A phenylalanine on a beta strand is the landmark of this site on a PASTA domain-containing protein from Sciscionella. An isoleucine lies two residues before it, and a helix and several charged side chains sit nearby. The binder is a nanobody. Every structure and outcome here is computed, and none is measured.

Target sequence: MSRFGLRFRETRQVPVPSLLGLTGSEARSRASKEGLRLIEFGEGARVVSQDPMAEIWAPPGAAVTVWLDGLDVDAPPIPEPRSR

Starting nanobody: QVQLQESGGGLVQAGGSLRLSCAASGGTSSINAVGWFRQAPGKEREFVAASSLILDRTYYADSVRGRFTISRDNAKNTVYLEMNSLKPEDTAVYYCAATTATTFKINSPSDYDFWGQGTQVTVSS

The two are predicted to dock like this:
């Protein structure tokens, strides 16, 4: 019987890490260590928002979007994400 | 391999509208994002809008937000850019681009592997 195509995936879910305040490079490294994919958007140096938010559980290989625009210190509250 | 072809460019008066199309062929099931970029004479190529196919999400440059809409028709393997309330500063060659990468900066031209030839949009005052 033919097998379904690729079956090599981890079944364990992982909590999405907090990427807030990281540079794009640091965010890529952190997401990669958790087996997550990263889509970056924006012109700034640091993550000011992410979706899904930290501590949401996700399967391995799920994608996280980060918005880059950050202030170094005393950052204001993160604006409402563009999508739910 | 992925091939992209833009269409829909032309001359339009300020305040007018145009819809650009980006038809994709060859290996299209591996595309993870399609973006629109533009380049005016003497300027660097800049991000306009993009659609992530991984997350089914759209992204816009601040200069076009509220005026431009990106959409897609999966049956036709085509991505559209609807441009409304056009201004002379929107005059540029518009390029569509695609990436098959799984991690990328969606507004960075260097993260896109496949490019169309471009279509001229000219907005007169």
């Amino acid at each position: 019987m033919s097998r379904f195509g690729l079956r090599f995936r981890e079944t364990r879910q992982v909590p999405v890490p907090s990427l807030l305040g990281l540079t794009g490079s640091e965010a890529r490294s952190r997401a990669s260590k958790e087996g997550l994919r990263l889509i970056e958007f924006g012109e700034g140096a640091r993550v000011v928002s992410q979706d899904p938010m930290a501590e949401i559980w996700a399967p391995p290989g799920a994608a996280v979007t980060v918005w880059l625009d950050g202030l170094d210190v005393d950052a204001p509250p993160i604006p409402e994400p563009r999508s739910r | 391999q992925v091939q992209l072809q833009e269409s829909g460019g032309g001359l339009v008066q300020a305040g007018g509208s145009l819809r650009l199309s980006c038809a994709a062929s060859g290996g299209t099931s591996s595309i993870n994002a399609v973006g629109w970029f533009r380049q005016a004479p003497g300027k660097e190529r800049e991000f306009v809008a993009a659609s992530s196919l991984i997350l089914d999400r759209t992204y816009y440059a601040d200069s076009v937000r509220g005026r431009f809409t990106i959409s897609r028709d999966n049956a036709k393997n085509t991505v559209y850019l609807e441009m409304n309330s056009l201004k002379p500063e929107d005059t540029a060659v518009y390029y569509c681009a695609a990436t098959t990468a799984t991690t990328f900066k969606i507004n960075s031209p260097s993260d896109y592997d496949f490019w169309g030839q471009g279509t001229q949009v000219t907005v007169s005052s």

Numbering runs sequentially along each chain, without an antibody scheme. In the starting model, the nanobody's CDR3 loop pairs backbone to backbone with the target strand carrying I39 and F41, while CDR2 reaches target D51, A63 and T65. Each trial mutates the best design so far and is judged against it.

What do T103A and I106E together do to predicted affinity? In CDR3, T103 touches target R28 and hydrogen-bonds to the backbone of target L38, while I106 rests against target I39 and F41. They lower it sharply, and no reliable pose emerges. A charge against that hydrophobic pair is probably costly, though this trial cannot separate the two mutations.

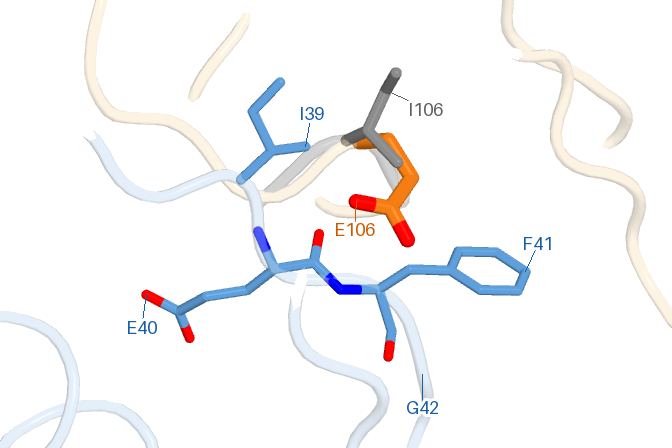
I106E laid onto the earlier pose, with the old side chain gray, the new one orange, and target I39, E40 and F41 blue. Here and below, any dashes link polar atoms that lie close in one sampled model; a bond that most other predictions lack is treated as absent in the text.

Do Y59I and F104L weaken or strengthen modelled binding? CDR2's Y59 lies against target F41 and hydrogen-bonds to target T65; CDR3's F104 covers target I39 and makes backbone bonds to target L38 and E40. They weaken it greatly, leaving the nanobody without a convincing placement. Either lost aromatic ring could be responsible.

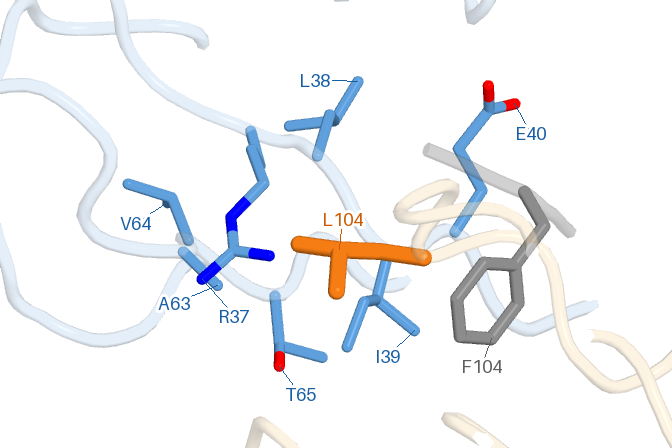
F104L overlaid on the earlier pose, beside target L38, I39 and E40.

If R57V, which removes CDR2's salt bridge to target D51, were the only difference, would binding stay the same? No, it is predicted to decrease. The valine only grazes target E80, and a short, neutral side chain presumably cannot replace the charge pair.

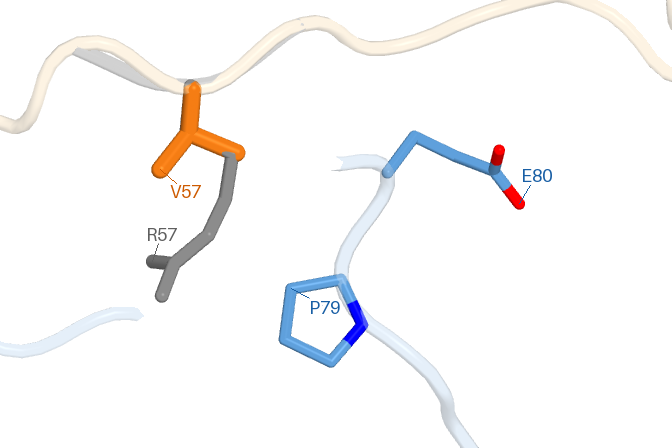
R57V near target P79 and E80, with the old binder laid onto the new pose.

Would L55M, at a CDR2 leucine touching target I39 and A63, improve our hit? Yes, it is a predicted improvement, and it is carried forward. Methionine keeps both contacts and adds target V64 and T65, while the nanobody's framework R65 gains a salt bridge to target D72 and contact with target V73. The flexible side chain may simply settle here more comfortably than leucine.

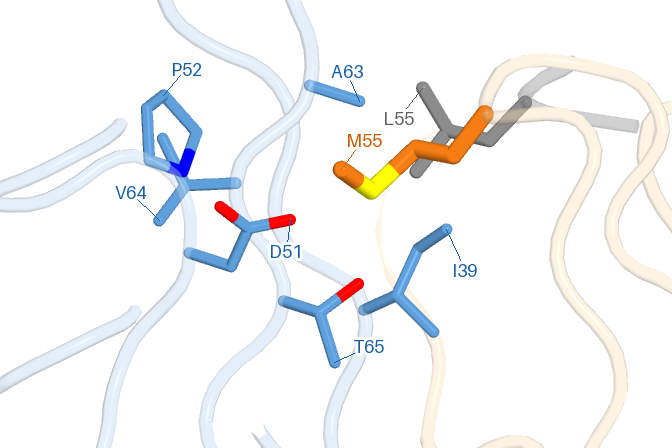
L55M among target I39, A63, V64 and T65.

What is the expected outcome of I106F, which puts a ring where isoleucine meets target I39 and F41? Probably much weaker binding, with no dependable pose. Phenylalanine is hydrophobic too, so the likely trouble is size or shape beside the paired backbones.

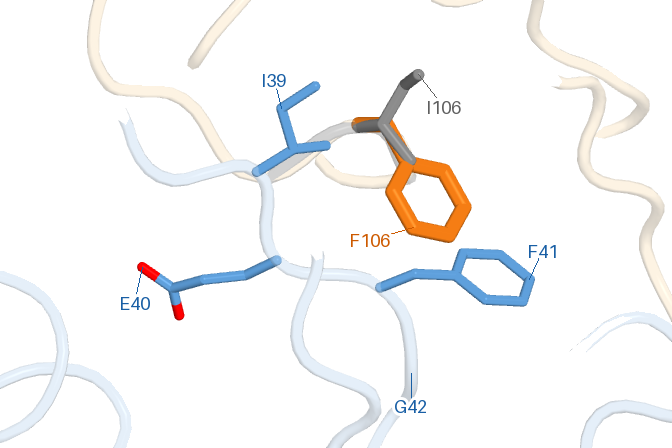
I106F superimposed on the earlier pose, with target I39, E40 and F41.

What does Y59P do to computed affinity, given that the tyrosine contacts target F41 and T65? It lowers it. Proline still touches target F41 but loses the hydrogen bond to target T65. The pose shifts, drawing the nanobody's I54 away from target R37 and its M55 away from target A63 and V64. Tyrosine seems to help seat the whole of CDR2.

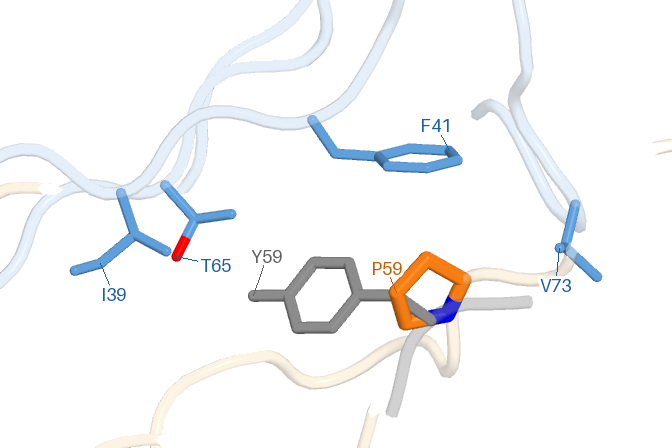
Y59P with target I39, F41 and T65.

Does K105G weaken or strengthen binding? This CDR3 lysine leans on target E40 and hydrogen-bonds to the backbone of target G42. The prediction is a severe weakening, with no trustworthy arrangement of the complex. Glycine removes a positive charge near an acid and may also loosen the stretch that pairs with the target.

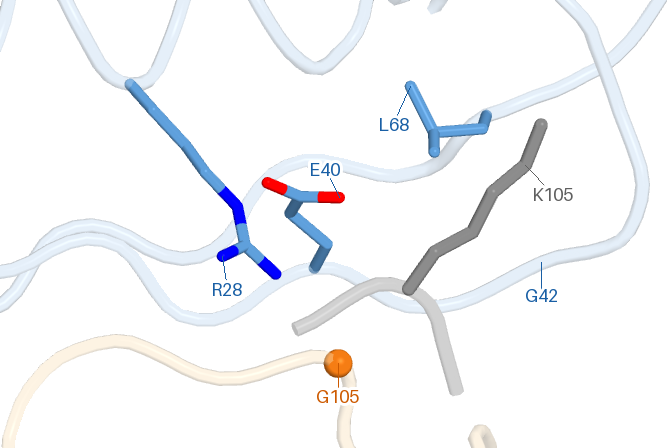
K105G near target E40, G42 and L68.

If M55I were the only change, replacing the methionine that spans target I39, A63, V64 and T65, would predicted binding hold? Yes, it stays about the same, and methionine is retained. Isoleucine touches only target I39, so methionine's wider reach does not by itself explain its advantage over leucine.

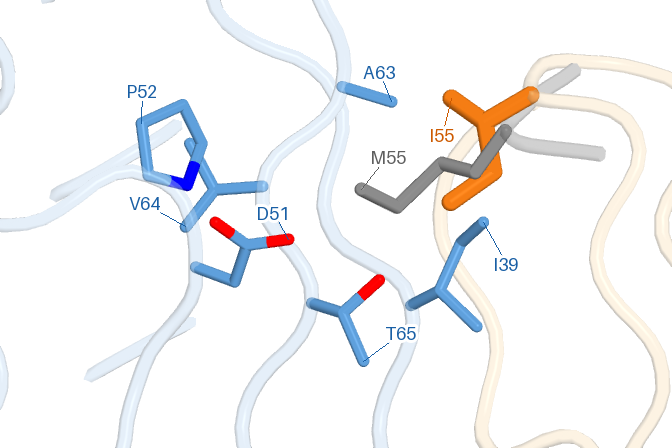
M55I beside target I39, A63, V64 and T65.

Would L53S, at a CDR2 position with no lasting target contact, give us a better binder? No, the model calls it a lateral move, and leucine stays. Serine makes no consistent contact either. The nanobody's R65 loses its interactions with target D72, V73 and D74, which suggests that they contribute little.

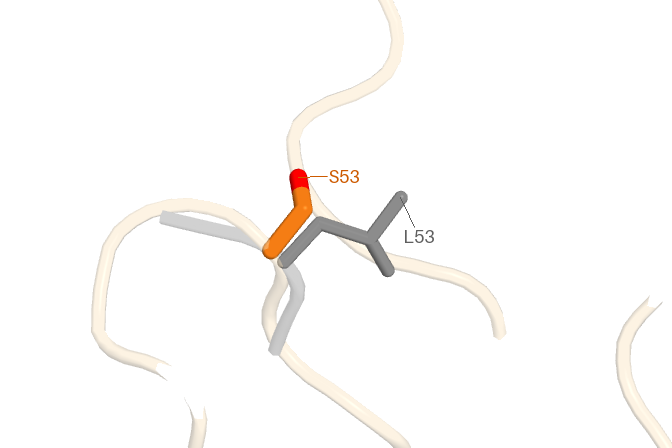
L53S, with no target residue close enough to draw.

What should we expect from S52R, which enlarges a CDR2 serine that just brushes target I39? Probably greatly diminished binding. Arginine does lie against target I39 and hydrogen-bond to target T65, and the nanobody's Y59 picks up target W67. But the pose moves, and the nanobody's I54 loses target R37, I39 and A63. The bulky newcomer appears to win its contacts by displacing a neighbor.

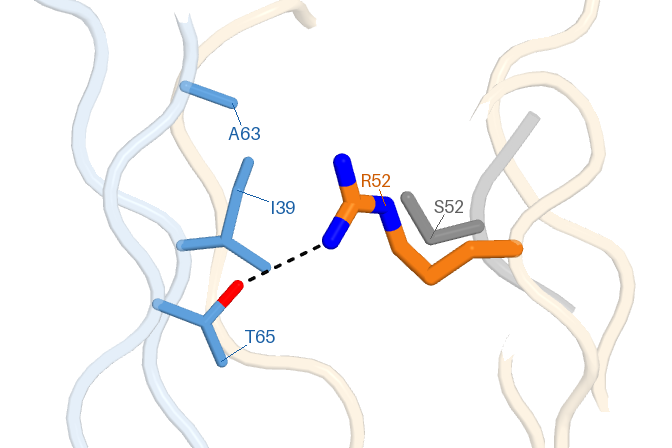
S52R with target I39, A63 and T65.

What do F104M and I106T do to predicted affinity? Both original residues contact target I39 and make backbone bonds to its strand, and I106 also meets target F41. They cut it steeply, and the complex has no well-defined pose. Losing a ring and adding polarity plausibly spoils the hydrophobic cover over the strand, but neither mutation can be blamed alone.

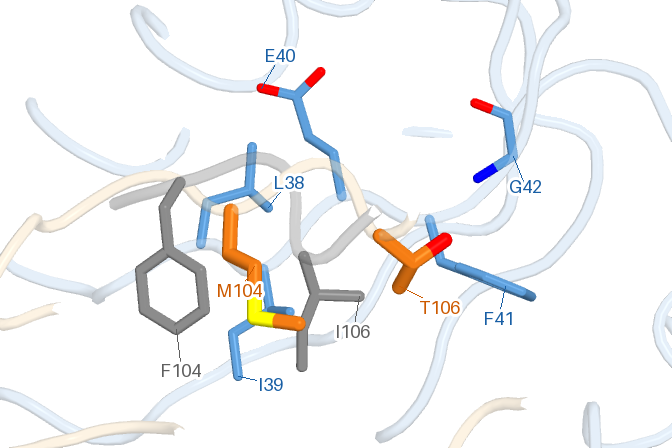
F104M and I106T laid onto the earlier pose, along target L38 through G42.

Does Y59V, a small branched replacement for the tyrosine on target F41 and T65, weaken or strengthen modelled binding? It weakens it drastically, and no credible pose remains. Like isoleucine and proline, valine lacks both the ring and the hydroxyl, and either feature may be what this position needs.

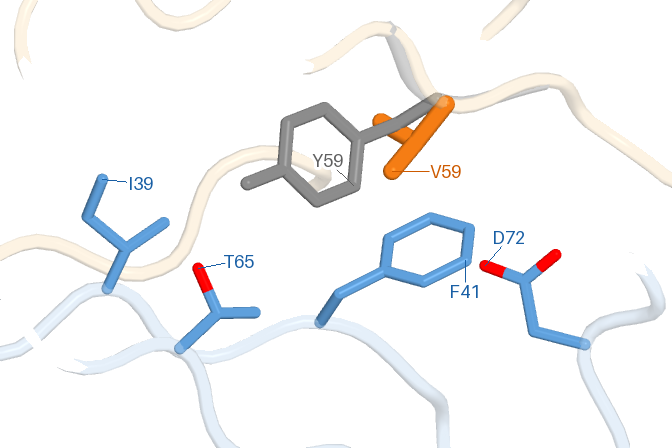
Y59V overlaid on the earlier pose, near target F41 and T65.

If T102D were the only difference, at the CDR3 threonine resting on target R37, would binding remain the same? No, it is predicted to increase, and the mutation joins L55M in the best design so far. Aspartate keeps that contact and shows a backbone hydrogen bond to target L38. A negative charge beside arginine is a plausible benefit, although no salt bridge appears.

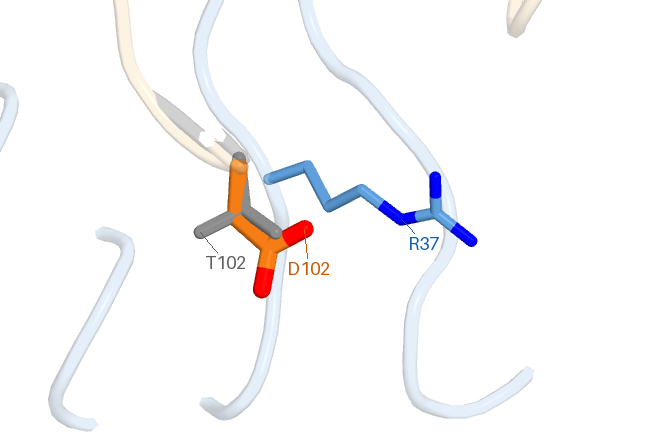
T102D beside target R37, with the old binder laid onto the new pose.

Would switching to N107Y improve our hit? This CDR3 asparagine touches target F41 and hydrogen-bonds to target E43 and the backbone of target G42. No, it is a large predicted setback, with no reliable placement. Tyrosine is probably too long to reproduce the compact amide's bonds where the target strand becomes a loop.

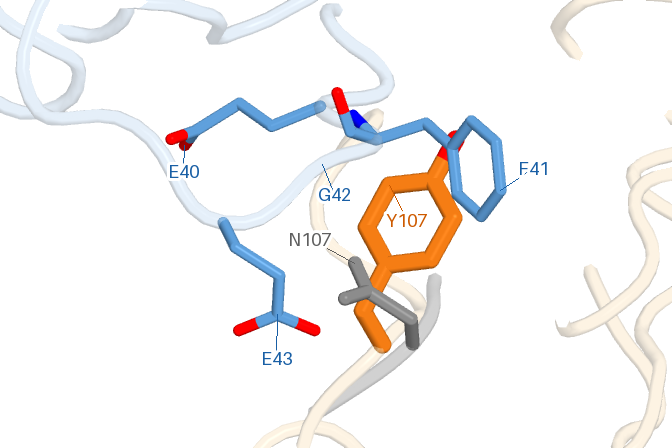
N107Y superimposed on the earlier pose, with target F41, G42 and E43.

What is the expected outcome of T103F, where threonine now touches target R28 and L38? Probably improved binding, so the mutation is kept. Phenylalanine holds those contacts and adds target A31, S32 and R37. The ring seems to fill space between the target's helix and strand that threonine cannot reach.

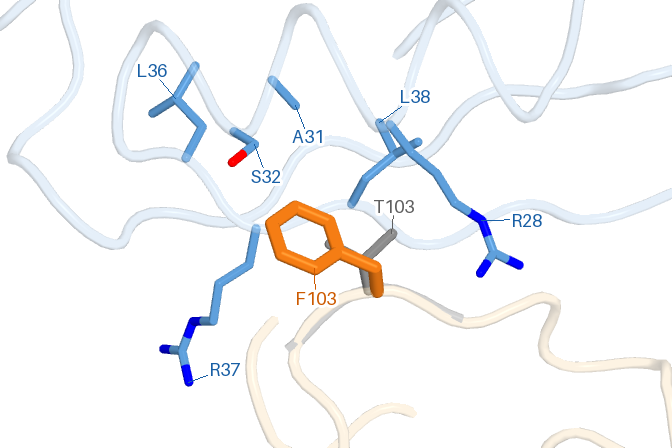
T103F among target R28, A31, S32, R37 and L38.

What does R57E do to computed affinity, now that the arginine both pairs with target D51 and lies against target W67? It lowers it dramatically, and the pose becomes uncertain. Glutamate would face an acid with another acid. Repulsion could explain why reversing the charge costs more than removing it with valine, though the two trials start from different designs.

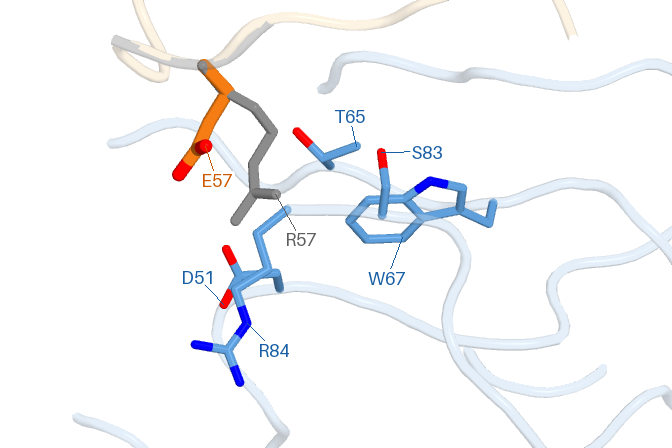
R57E laid onto the earlier pose, near target D51, T65 and W67.

Do M55N and F103Y together weaken or strengthen binding? The methionine covers target I39, A63, V64 and T65, and the phenylalanine sits between the target's helix and strand. They strengthen it in the prediction, and both are carried forward. Tyrosine keeps the ring's contacts and adds a hydrogen bond to the backbone of target L36, while asparagine trades methionine's packing for a hydrogen bond to target T65. The nanobody's R57 also gains target T65, and its I54 loses target I39. Either new bond might account for the gain.

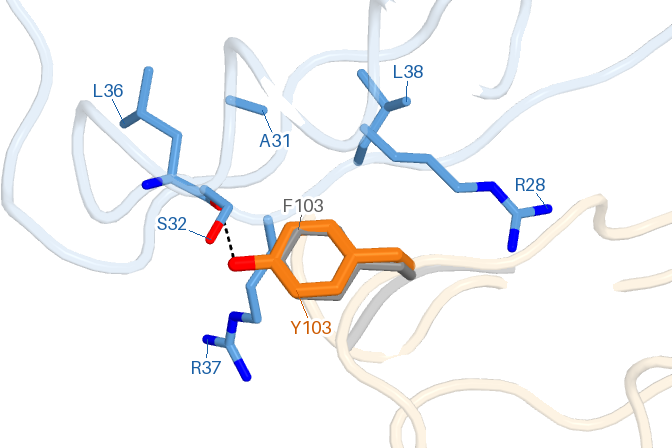
F103Y with target R28, A31, S32, L36, R37 and L38.

If D102T alone restored the original threonine, replacing the aspartate that touches target R37 and bonds to the backbone of target L38, would binding stay the same? No, it is predicted to fall, so aspartate stays. Threonine makes the same contacts, backbone bond included, so they do not explain the difference. Attraction to the positive charge of target R37 remains a reasonable guess.

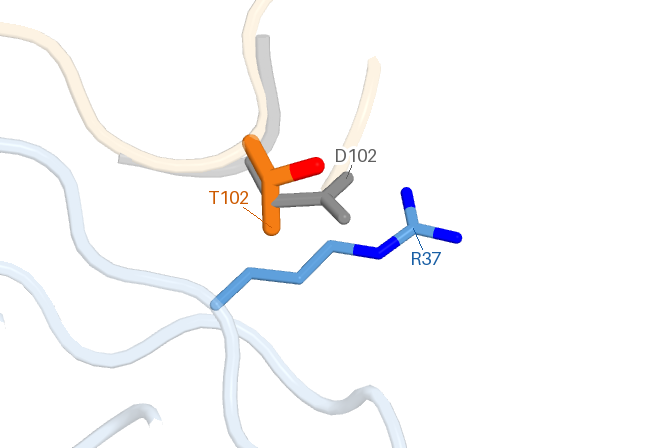
D102T next to target R37.

The best design overall carries L55N, T102D and T103Y relative to the start. It is predicted to bind far better than the starting nanobody, and its interface is modelled with confidence.

Final nanobody: QVQLQESGGGLVQAGGSLRLSCAASGGTSSINAVGWFRQAPGKEREFVAASSLINDRTYYADSVRGRFTISRDNAKNTVYLEMNSLKPEDTAVYYCAATTADYFKINSPSDYDFWGQGTQVTVSS

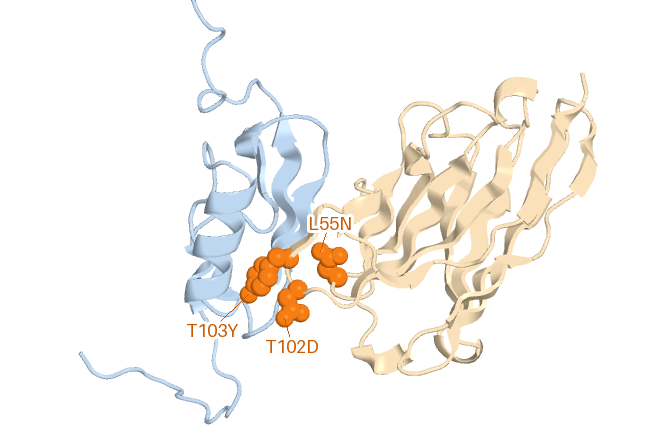
The whole final complex, with the target pale blue, the nanobody pale orange, and side chains that differ from the start as orange spheres.

So what does this target want? The predictions favor a CDR3 that pairs with the backbone of target L38 and E40, with the nanobody's F104 and I106 covering the hydrophobic patch of target I39 and F41. Around that core, they favor an acid at 102 beside target R37, an aromatic ring at 103 between helix and strand, lysine at 105 against target E40, and a compact asparagine at 107 bonding to target G42 and E43.

In CDR2, they favor arginine at 57 for target D51 and tyrosine at 59 for target F41 and T65. Position 55 is more forgiving, accepting methionine, isoleucine or, alongside the nanobody's Y103, asparagine, and position 53 tolerates serine. The predictions argue against bulk at 52 or 107, a ring at 106, glycine at 105, a small aliphatic residue at 59, and losing or reversing the charge at 57. Polar residues at 106 and nonaromatic ones at 104 also look risky, though they appear only in paired mutations.